# Varying an antibody Fv against BtrV

The target was BtrV, a putative anti-sigma factor antagonist from Bordetella bronchiseptica.

Target sequence: MKLTMDKIDGMLIACLQGVVNSANAEQLEAELAAQVDKGERRVVLDLGRLDYISSAGLRVVLLVAKQLRQVQGELVLCELKPHVREVFEISGFLSIFPVANSREAAAAAFKTALPR

Starting Fv, with VH and VL each numbered sequentially: VH: EVQLVESGGGLVQPGGSLRLSCAASGFTFRRYLMNWVRQAPGKGLEWVGEIENKVFGYTTHYAESVKGRFTISRDDSKNSLYLQMNSLKTEDTAVYYCARFGLLDLLLAFQGITDMPWGQGTTVTVSS VL: DIVMTQTPLSLSVTPGQPASISCKSSQSLLLYRNVNMLNWVLQKPGQSPQRLIYEGSNRASGVPDRFSGSGSGTDFTLKISRVEAEDVGVYYCMQSKDLPTFGQGTKLEIK

The predicted pose of the binder on its target:
């Protein structure tokens, strides 16, 4: 599992690559939670390079989203490949998290205006 | 309205087999990890096992007390959960419940949905 | 397996008085330093179990506010501020951090 981060237009773009499973889920949560602790409020999780996500990985997504909600932030998902999209769809995530087609479209998926 | 209804309980001799069913309605059954929980007469609740949804390969886990003897399966097209019980022992005598709890409780709570559905239970008696 | 230990196993309470039930786990139930994977469940006589508290301290929908959960990590408490006749039954703590396990149960009776 590889996580890279970039900040664009007031959004934190977290690009998740490879496999998320029980062996690395806690590390993933810690890295994302640290960004929220530092003040990030508009987080885009780019799944375009994600090959697999386990139930442990889905727990991480929920816990990060909960942390963001507590500080009036938001989590947006983007770049879902068909097989990853199926995991999120069947597990019910697409009914509650905003989804954008790309990082570039993600700004419009947040419910609140981005700071200038 | 969420409903879970167990069936298939009965009297069986030690060493015998029995298959329990759980019919689900009022929610998208195929999404959820499902559980069997049992309660021996006069005793507390004991988790029996679980089965994941399709995208996690219908993976099952069992309590040590039933591992190798019990098999959980599901049919998402029929909204049904099953428990195949083999090599039954007298200590397997219990009321058996199906219940929805697991990973997606966090998701449901995020949406403000906080109930934990249980069925009414079905009684299995293992005796000579 | 995570072992869940409840005390007391039986509790007899005068109506209108408070009640307190302790649950201790053999391992921390705090998932990723974020959420306690602890439930309190009530089984009333002749009924199926029902959830009272989720995530250690949050009341489930429809649960009266006289019920409260507290604690974190390995030590959890369920309190009833003013016990009513309808509260009789067996109370279980249940963890869902790992393969689920239940406490032994605490039977609540009215004096």
């Amino acid at each position: 599992m590889k996580l890279t981060m970039d900040k664009i237009d007031g959004m934190l773009i977290a690009c998740l690559q490879g496999v998320v499973n029980s062996a690395n889920a806690e590390q993933l949560e810690a890295e994302l939670a640290a960004q929220v602790d530092k003040g990030e409020r508009r987080v885009v999780l780019d799944l375009g390079r994600l090959d697999y996500i386990s139930s442990a990985g889905l727990r991480v997504v929920l816990l990060v989203a909960k942390q963001l909600r507590q500080v009036q932030g938001e989590l947006v998902l983007c770049e879902l490949k068909p097989h990853v999209r199926e995991v999120f769809e069947i597990s019910g995530f697409l009914s509650i998290f905003p989804v954008a087609n790309s990082r570039e479209a993600a700004a419009a998926a947040f419910k609140t205006a981005l700071p200038r | 309205e969420v409903q879970l209804v167990e069936s298939g309980g009965g009297l069986v001799q030690p060493g015998g087999s029995l298959r329990l069913s759980c019919a689900a309605s009022g929610f998208t059954f195929r999404r959820y990890l499902m559980n069997w929980v049992r309660q021996a007469p006069g005793k507390g609740l004991e988790w029996v096992g679980e089965i994941e949804n399709k995208v996690f390969g219908y993976t099952t886990h069992y309590a040590e007390s039933v591992k190798g003897r019990f098999t959980i399966s599901r049919d998402d097209s029929k909204n049904s959960l099953y428990l195949q019980m083999n090599s039954l022992k007298t200590e397997d005598t219990a009321v058996y419940y199906c219940a929805r709890f697991g990973l997606l409780d966090l998701l449901l709570a995020f949406q403000g949905i906080t109930d934990m559905p249980w069925g009414q239970g079905t009684t299995v008696t293992v005796s000579s | 397996d995570i072992v869940m230990t409840q005390t007391p196993l039986s509790l007899s309470v005068t109506p209108g008085q408070p009640a307190s039930i302790s649950c201790k786990s053999s391992q921390s139930l705090l998932l990723y330093r974020n959420v306690n994977m602890l439930n309190w469940v009530l089984q009333k006589p002749g009924q199926s179990p029902q959830r009272l508290i989720y995530e250690g301290s949050n009341r489930a929908s429809g649960v009266p506010d006289r019920f409260s959960g507290s604690g974190s990590g390995t030590d959890f408490t369920l309190k009833i501020s003013r016990v009513e006749a309808e509260d009789v039954g067996v109370y279980y703590c249940m963890q869902s951090k790992d393969l689920p396990t239940f406490g032994q149960g605490t039977k609540l009776e009215i004096k």

Every structure and binding outcome described here came from computation rather than experiment.

## CDR-H3 and the helix around BtrV Lys66

The first design carried VH F110Q. The original phenylalanine lay against target residues Ala65, Lys66, Arg69, Ile96 and Phe97, with a backbone hydrogen bond to Arg69. Compared with the starting Fv, its predicted binding was judged worse.

Glutamine still hydrogen-bonded to BtrV Arg69 but gave up the packing. A flexible polar side chain was probably a poor substitute for a ring on this largely nonpolar patch. The starting Fv remained the template, meaning the best design so far and the base for the next.

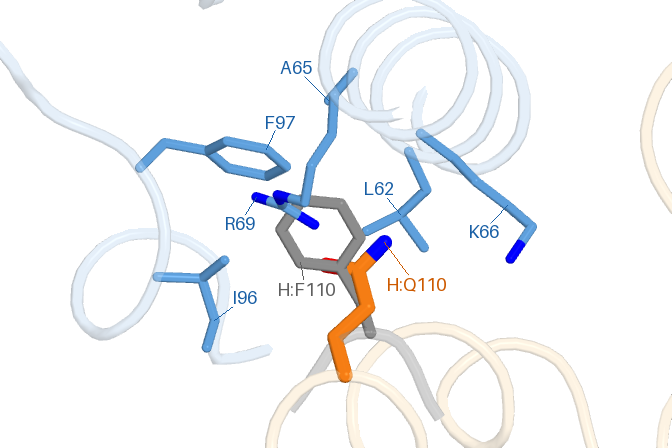
VH F110Q, with the old side chain in gray, the new one in orange, and target residues including Arg69, Ile96 and Phe97 in blue. The close-ups each come from a single predicted structure, whose polar contacts are dashed; some don't hold up in repeat predictions, and the text doesn't count them.

## The VH loops around BtrV Ser55 and Ser91

Next came VH R31S/F56H. Arg31, in CDR-H1, had rested on target Ser91 and Gly92, while Phe56, in CDR-H2, touched target Ser54, Ser55, Leu58 and Val87. With both mutations, the Fv was predicted to grip BtrV better, and it became the template.

VH Ser31 hydrogen-bonded to the backbone of target Ile90. VH His56 stayed against target Ser54 and Ser55 and bonded to the backbone of Ile53 and Ser55. Target Ser91 gained a hydrogen bond from VH Asn53 and lost its packing with VH Leu104. Compact polar side chains may suit the exposed backbone here, though this design could not separate the two mutations.

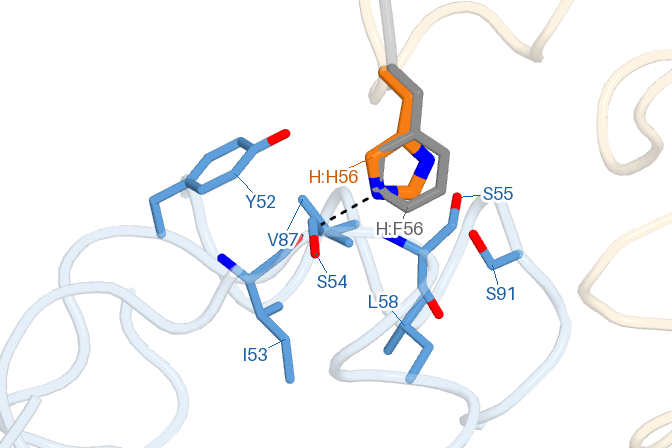
VH F56H beside target Ile53, Ser54, Ser55, Leu58 and Val87.

VH G57F/L103W introduced two aromatic residues. Gly57, in CDR-H2, had made no lasting contact, and Leu103, in CDR-H3, had touched target Ser55 and Arg59. With the pair in place, the Fv outperformed the template in the prediction, and both were carried forward.

VH Phe57 met target Tyr52. VH Trp103 kept the leucine's partners and added target Leu58 and Phe93. The extra buried surface plausibly outweighed the loss of the VH His56 bond to target Ile53 and the VH Leu106 contact with target Leu62.

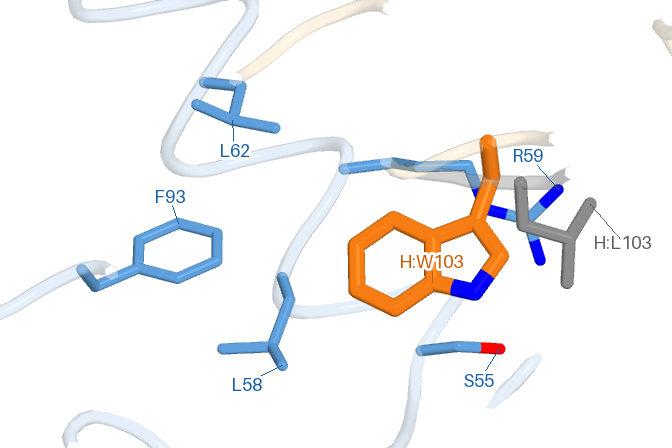
VH L103W among target Ser55, Leu58, Arg59, Leu62 and Phe93.

## CDR-L1 and BtrV Leu63

VL Y32H replaced a tyrosine that spanned target Ala25, Glu26, Glu29, Val60 and Leu63. The variant kept about the same predicted affinity, so the template stood.

Histidine stayed against BtrV Glu29 and Leu63 and hydrogen-bonded to Glu29 and Gln67. Such bonds may have earned little because these polar groups could bond equally well with water.

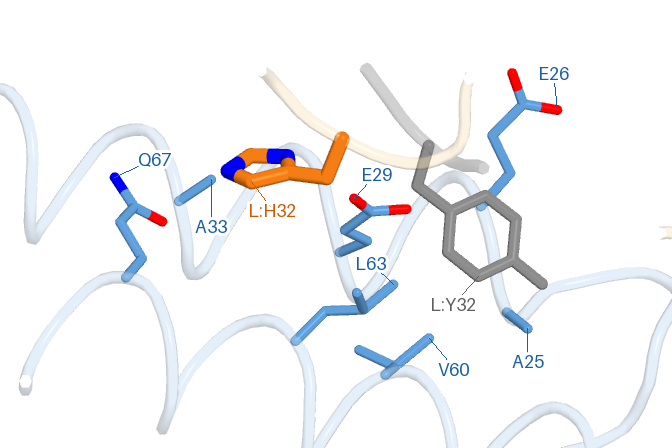
VL Y32H near target Glu29, Leu63 and Gln67.

VL N34M changed an asparagine that touched target Leu63. The modelled hold on BtrV was essentially unchanged, and the mutation was not kept.

Methionine reached target Lys66 and Gln67 as well as Leu63. Elsewhere, however, VH Lys54 lost a salt bridge with target Glu86, so gains and losses may have cancelled.

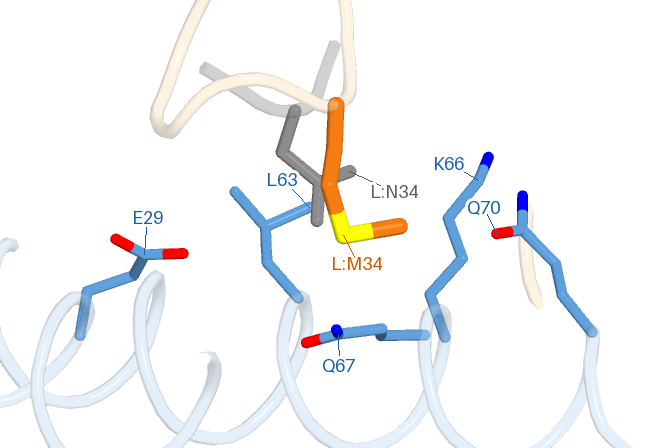
VL N34M alongside target Leu63, Lys66 and Gln67.

## Side chains of CDR-H2 and CDR-H3

VH E52T shortened a CDR-H2 glutamate that only grazed target Ser55. Computed binding came out about equal to that of the template, which stayed in place.

Threonine found no steady partner on BtrV. The glutamate's marginal contact had apparently been worth little.

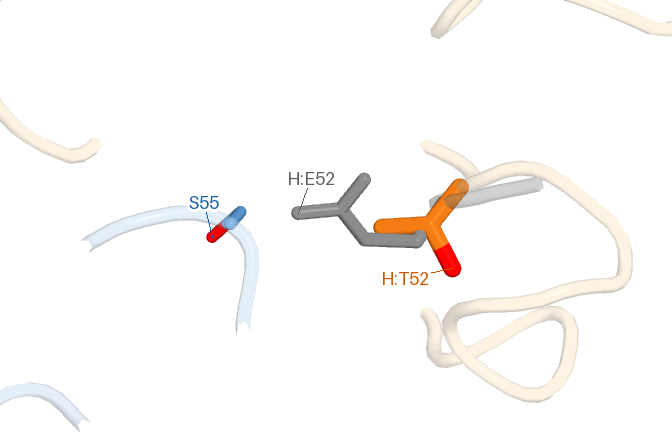
VH E52T next to target Ser55.

VH F110W enlarged the CDR-H3 ring that lay against target Ala65, Lys66, Arg69, Ile96 and Phe97. Set against the template, its predicted binding was judged equivalent, and phenylalanine was retained.

Tryptophan preserved most of that packing and added BtrV Leu62, but lost Phe97 and the backbone bond to Arg69. Together with the glutamine result, this suggested that the site needed a broad hydrophobic face, which either aromatic residue could supply.

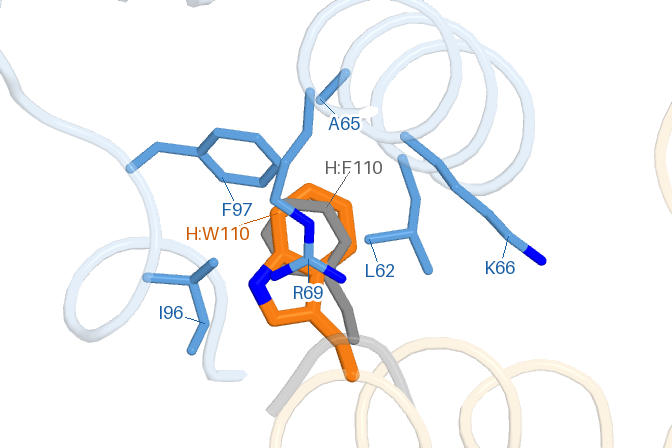
VH F110W with target Leu62, Ala65, Lys66, Arg69, Ile96 and Phe97.

VH F57V removed the CDR-H2 ring that leaned on target Tyr52. This Fv was expected to grip BtrV about as well as before, and the template did not change.

Valine made no stable target contact, hinting that the ring was dispensable. New salt bridges, from VH Arg30 to target Glu89 and from VL Arg33 to target Glu29, could also have compensated.

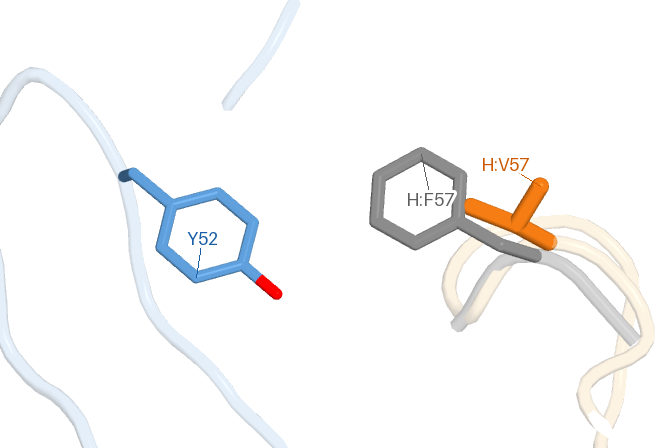
VH F57V beside target Tyr52.

VH F57G took away the same ring from beside target Tyr52, this time restoring the starting glycine. With glycine in place, the Fv matched the template in the prediction, so Phe57 stayed by default.

Glycine had no persistent contact either. Because this design undid only half of VH G57F/L103W, it pointed to Trp103 as the source of that pair's gain.

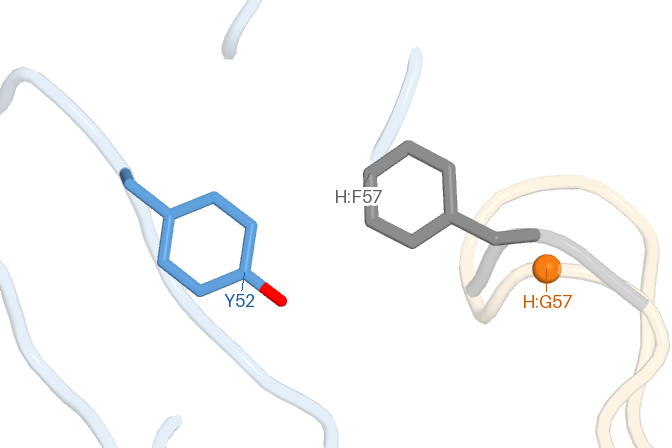
VH F57G beside target Tyr52.

## CDR-L1 and CDR-H3 along the BtrV helices

VL Y32G deleted the side chain that covered target Ala25, Glu26, Glu29, Val60 and Leu63. The variant gained slightly in predicted affinity and became the template.

Glycine only brushed BtrV Glu29 and Leu63, and VL Asn34 lost its contact with Leu63, so the contacts did not explain the gain. Perhaps glycine let the loop settle more comfortably. As with histidine at this position, the tyrosine's broad footprint seemed unnecessary.

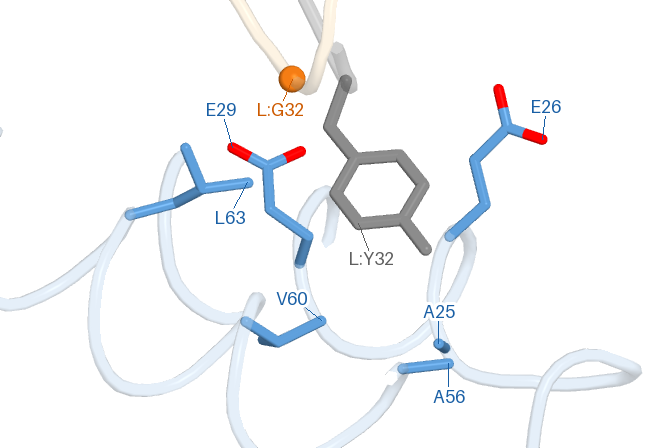
VL Y32G with target Ala25, Glu26, Glu29, Val60 and Leu63.

VH L104Q altered a CDR-H3 leucine that made only glancing contact with target Ser91 and Phe93. The modelled hold on BtrV was slightly stronger, and the mutation joined the template.

Glutamine merely skimmed target Ser91, while neighboring VH Trp103 now pressed against that serine. A polar side chain may have suited this loosely engaged position, or allowed the tryptophan to seat a little better.

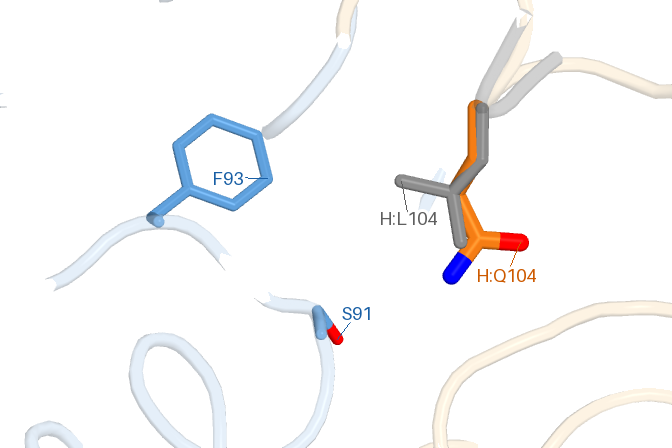
VH L104Q near target Ser91 and Phe93.

VL V35Y put a large ring in place of a CDR-L1 valine nestled against target Leu63 and Lys66. Computed binding came out weaker than for the template, and valine stayed.

Tyrosine kept those partners and added a hydrogen bond to target Gln70. However, VH Trp103 lost contact with target Arg59 and Ser91, and VH Leu106 shifted from target Leu62 to Lys66. The added bulk probably disturbed CDR-H3, costing more than the new bond returned.

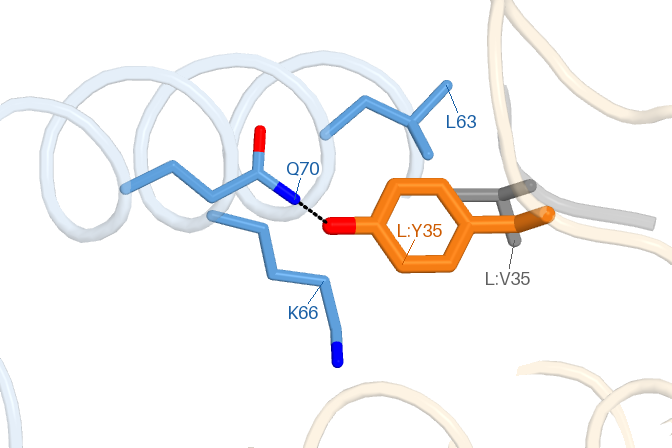
VL V35Y with target Leu63, Lys66 and Gln70.

## CDR-H1 and the VL loops

Another design combined VH S31R with VL N34L. The serine had bonded to the backbone of target Ile90, and the asparagine now scarcely reached target Gln70. Predicted binding was judged equivalent to the template's, and neither mutation was adopted.

VH Arg31 kept the backbone bond and touched target Ser91 and Gly92. VL Leu34 lay against target Leu63, Lys66 and Gln67, as methionine had, while some CDR-H3 packing was lost. The tolerance for arginine hinted that VH His56 mattered more in the earlier R31S/F56H pair, although the accompanying VL mutation left this uncertain.

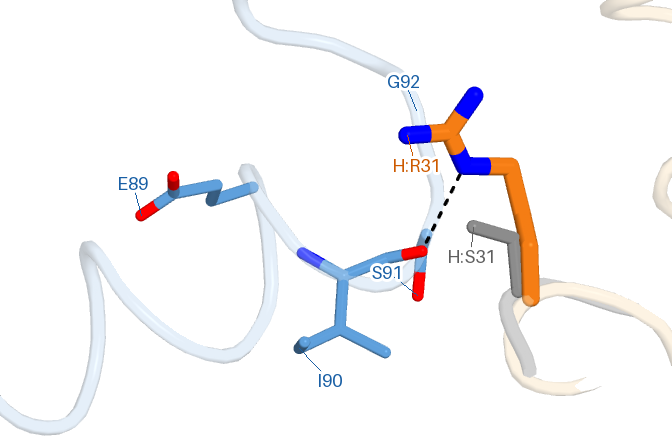
VH S31R beside target Glu89, Ile90, Ser91 and Gly92.

VL R33M/K97V removed two positive charges. Arg33, in CDR-L1, had touched target Ala33 and formed a salt bridge with target Asp37, while Lys97, in CDR-L3, made a backbone hydrogen bond to target Arg59. The variant roughly kept its predicted affinity, leaving the template as it was.

VL Met33 traded the salt bridge for packing against target Ala33, Asp37 and Gln67. VL Val97 preserved the backbone bond, which does not require a particular side chain. Neither charge appeared essential, though opposing effects could have been hidden within the pair.

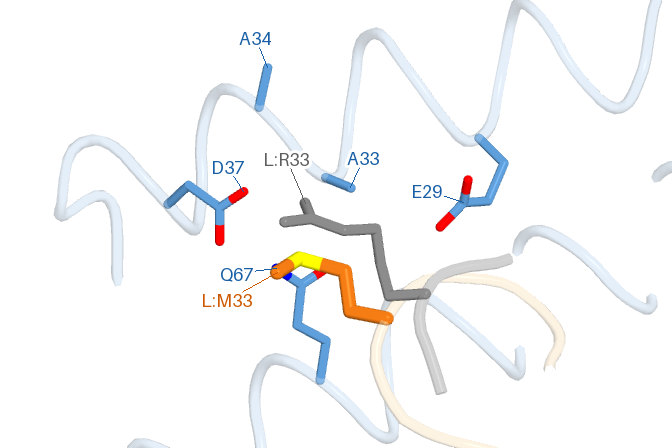
VL R33M near target Ala33, Asp37 and Gln67.

## The whole interface

The best design carried VH R31S/F56H/G57F/L103W/L104Q and VL Y32G. It was predicted to bind far better than the starting Fv, and its interface was modelled with confidence.

Final Fv: VH: EVQLVESGGGLVQPGGSLRLSCAASGFTFRSYLMNWVRQAPGKGLEWVGEIENKVHFYTTHYAESVKGRFTISRDDSKNSLYLQMNSLKTEDTAVYYCARFGWQDLLLAFQGITDMPWGQGTTVTVSS VL: DIVMTQTPLSLSVTPGQPASISCKSSQSLLLGRNVNMLNWVLQKPGQSPQRLIYEGSNRASGVPDRFSGSGSGTDFTLKISRVEAEDVGVYYCMQSKDLPTFGQGTKLEIK

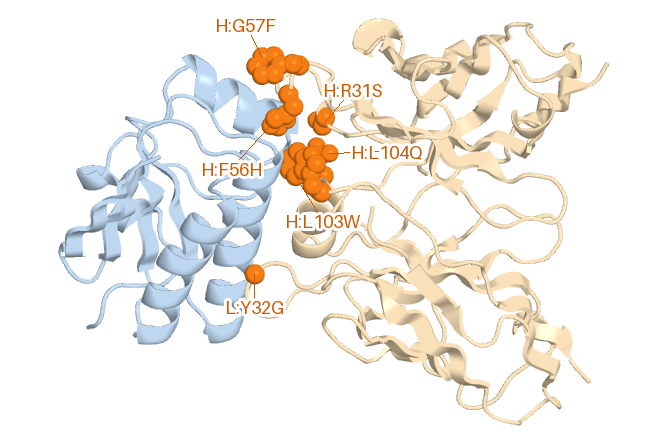
The final complex, with BtrV in pale blue, the Fv in pale orange, and side chains that differ from the start as orange spheres.

The predictions favor a hydrophobic CDR-H3 spread over BtrV's helix from Ser55 to Arg69 and the nearby Phe93, Ile96 and Phe97. That means tryptophan at VH 103 and an aromatic residue at VH 110, supported by VH Leu106 and Leu107, which were never varied. Beside this core, they favor VH His56 and Ser31 as a pair, both hydrogen-bonding to the target backbone. Compact valine suits VL 35, while glycine at VL 32 and glutamine at VH 104 offer slight predicted gains.

VH 52 and 57 and VL 33, 34 and 97 tolerated the substitutions tried, and extra contacts there did not improve predicted binding. The changes to avoid are replacing the ring at VH 110 with a polar side chain such as glutamine, and crowding VL 35 with one as large as tyrosine.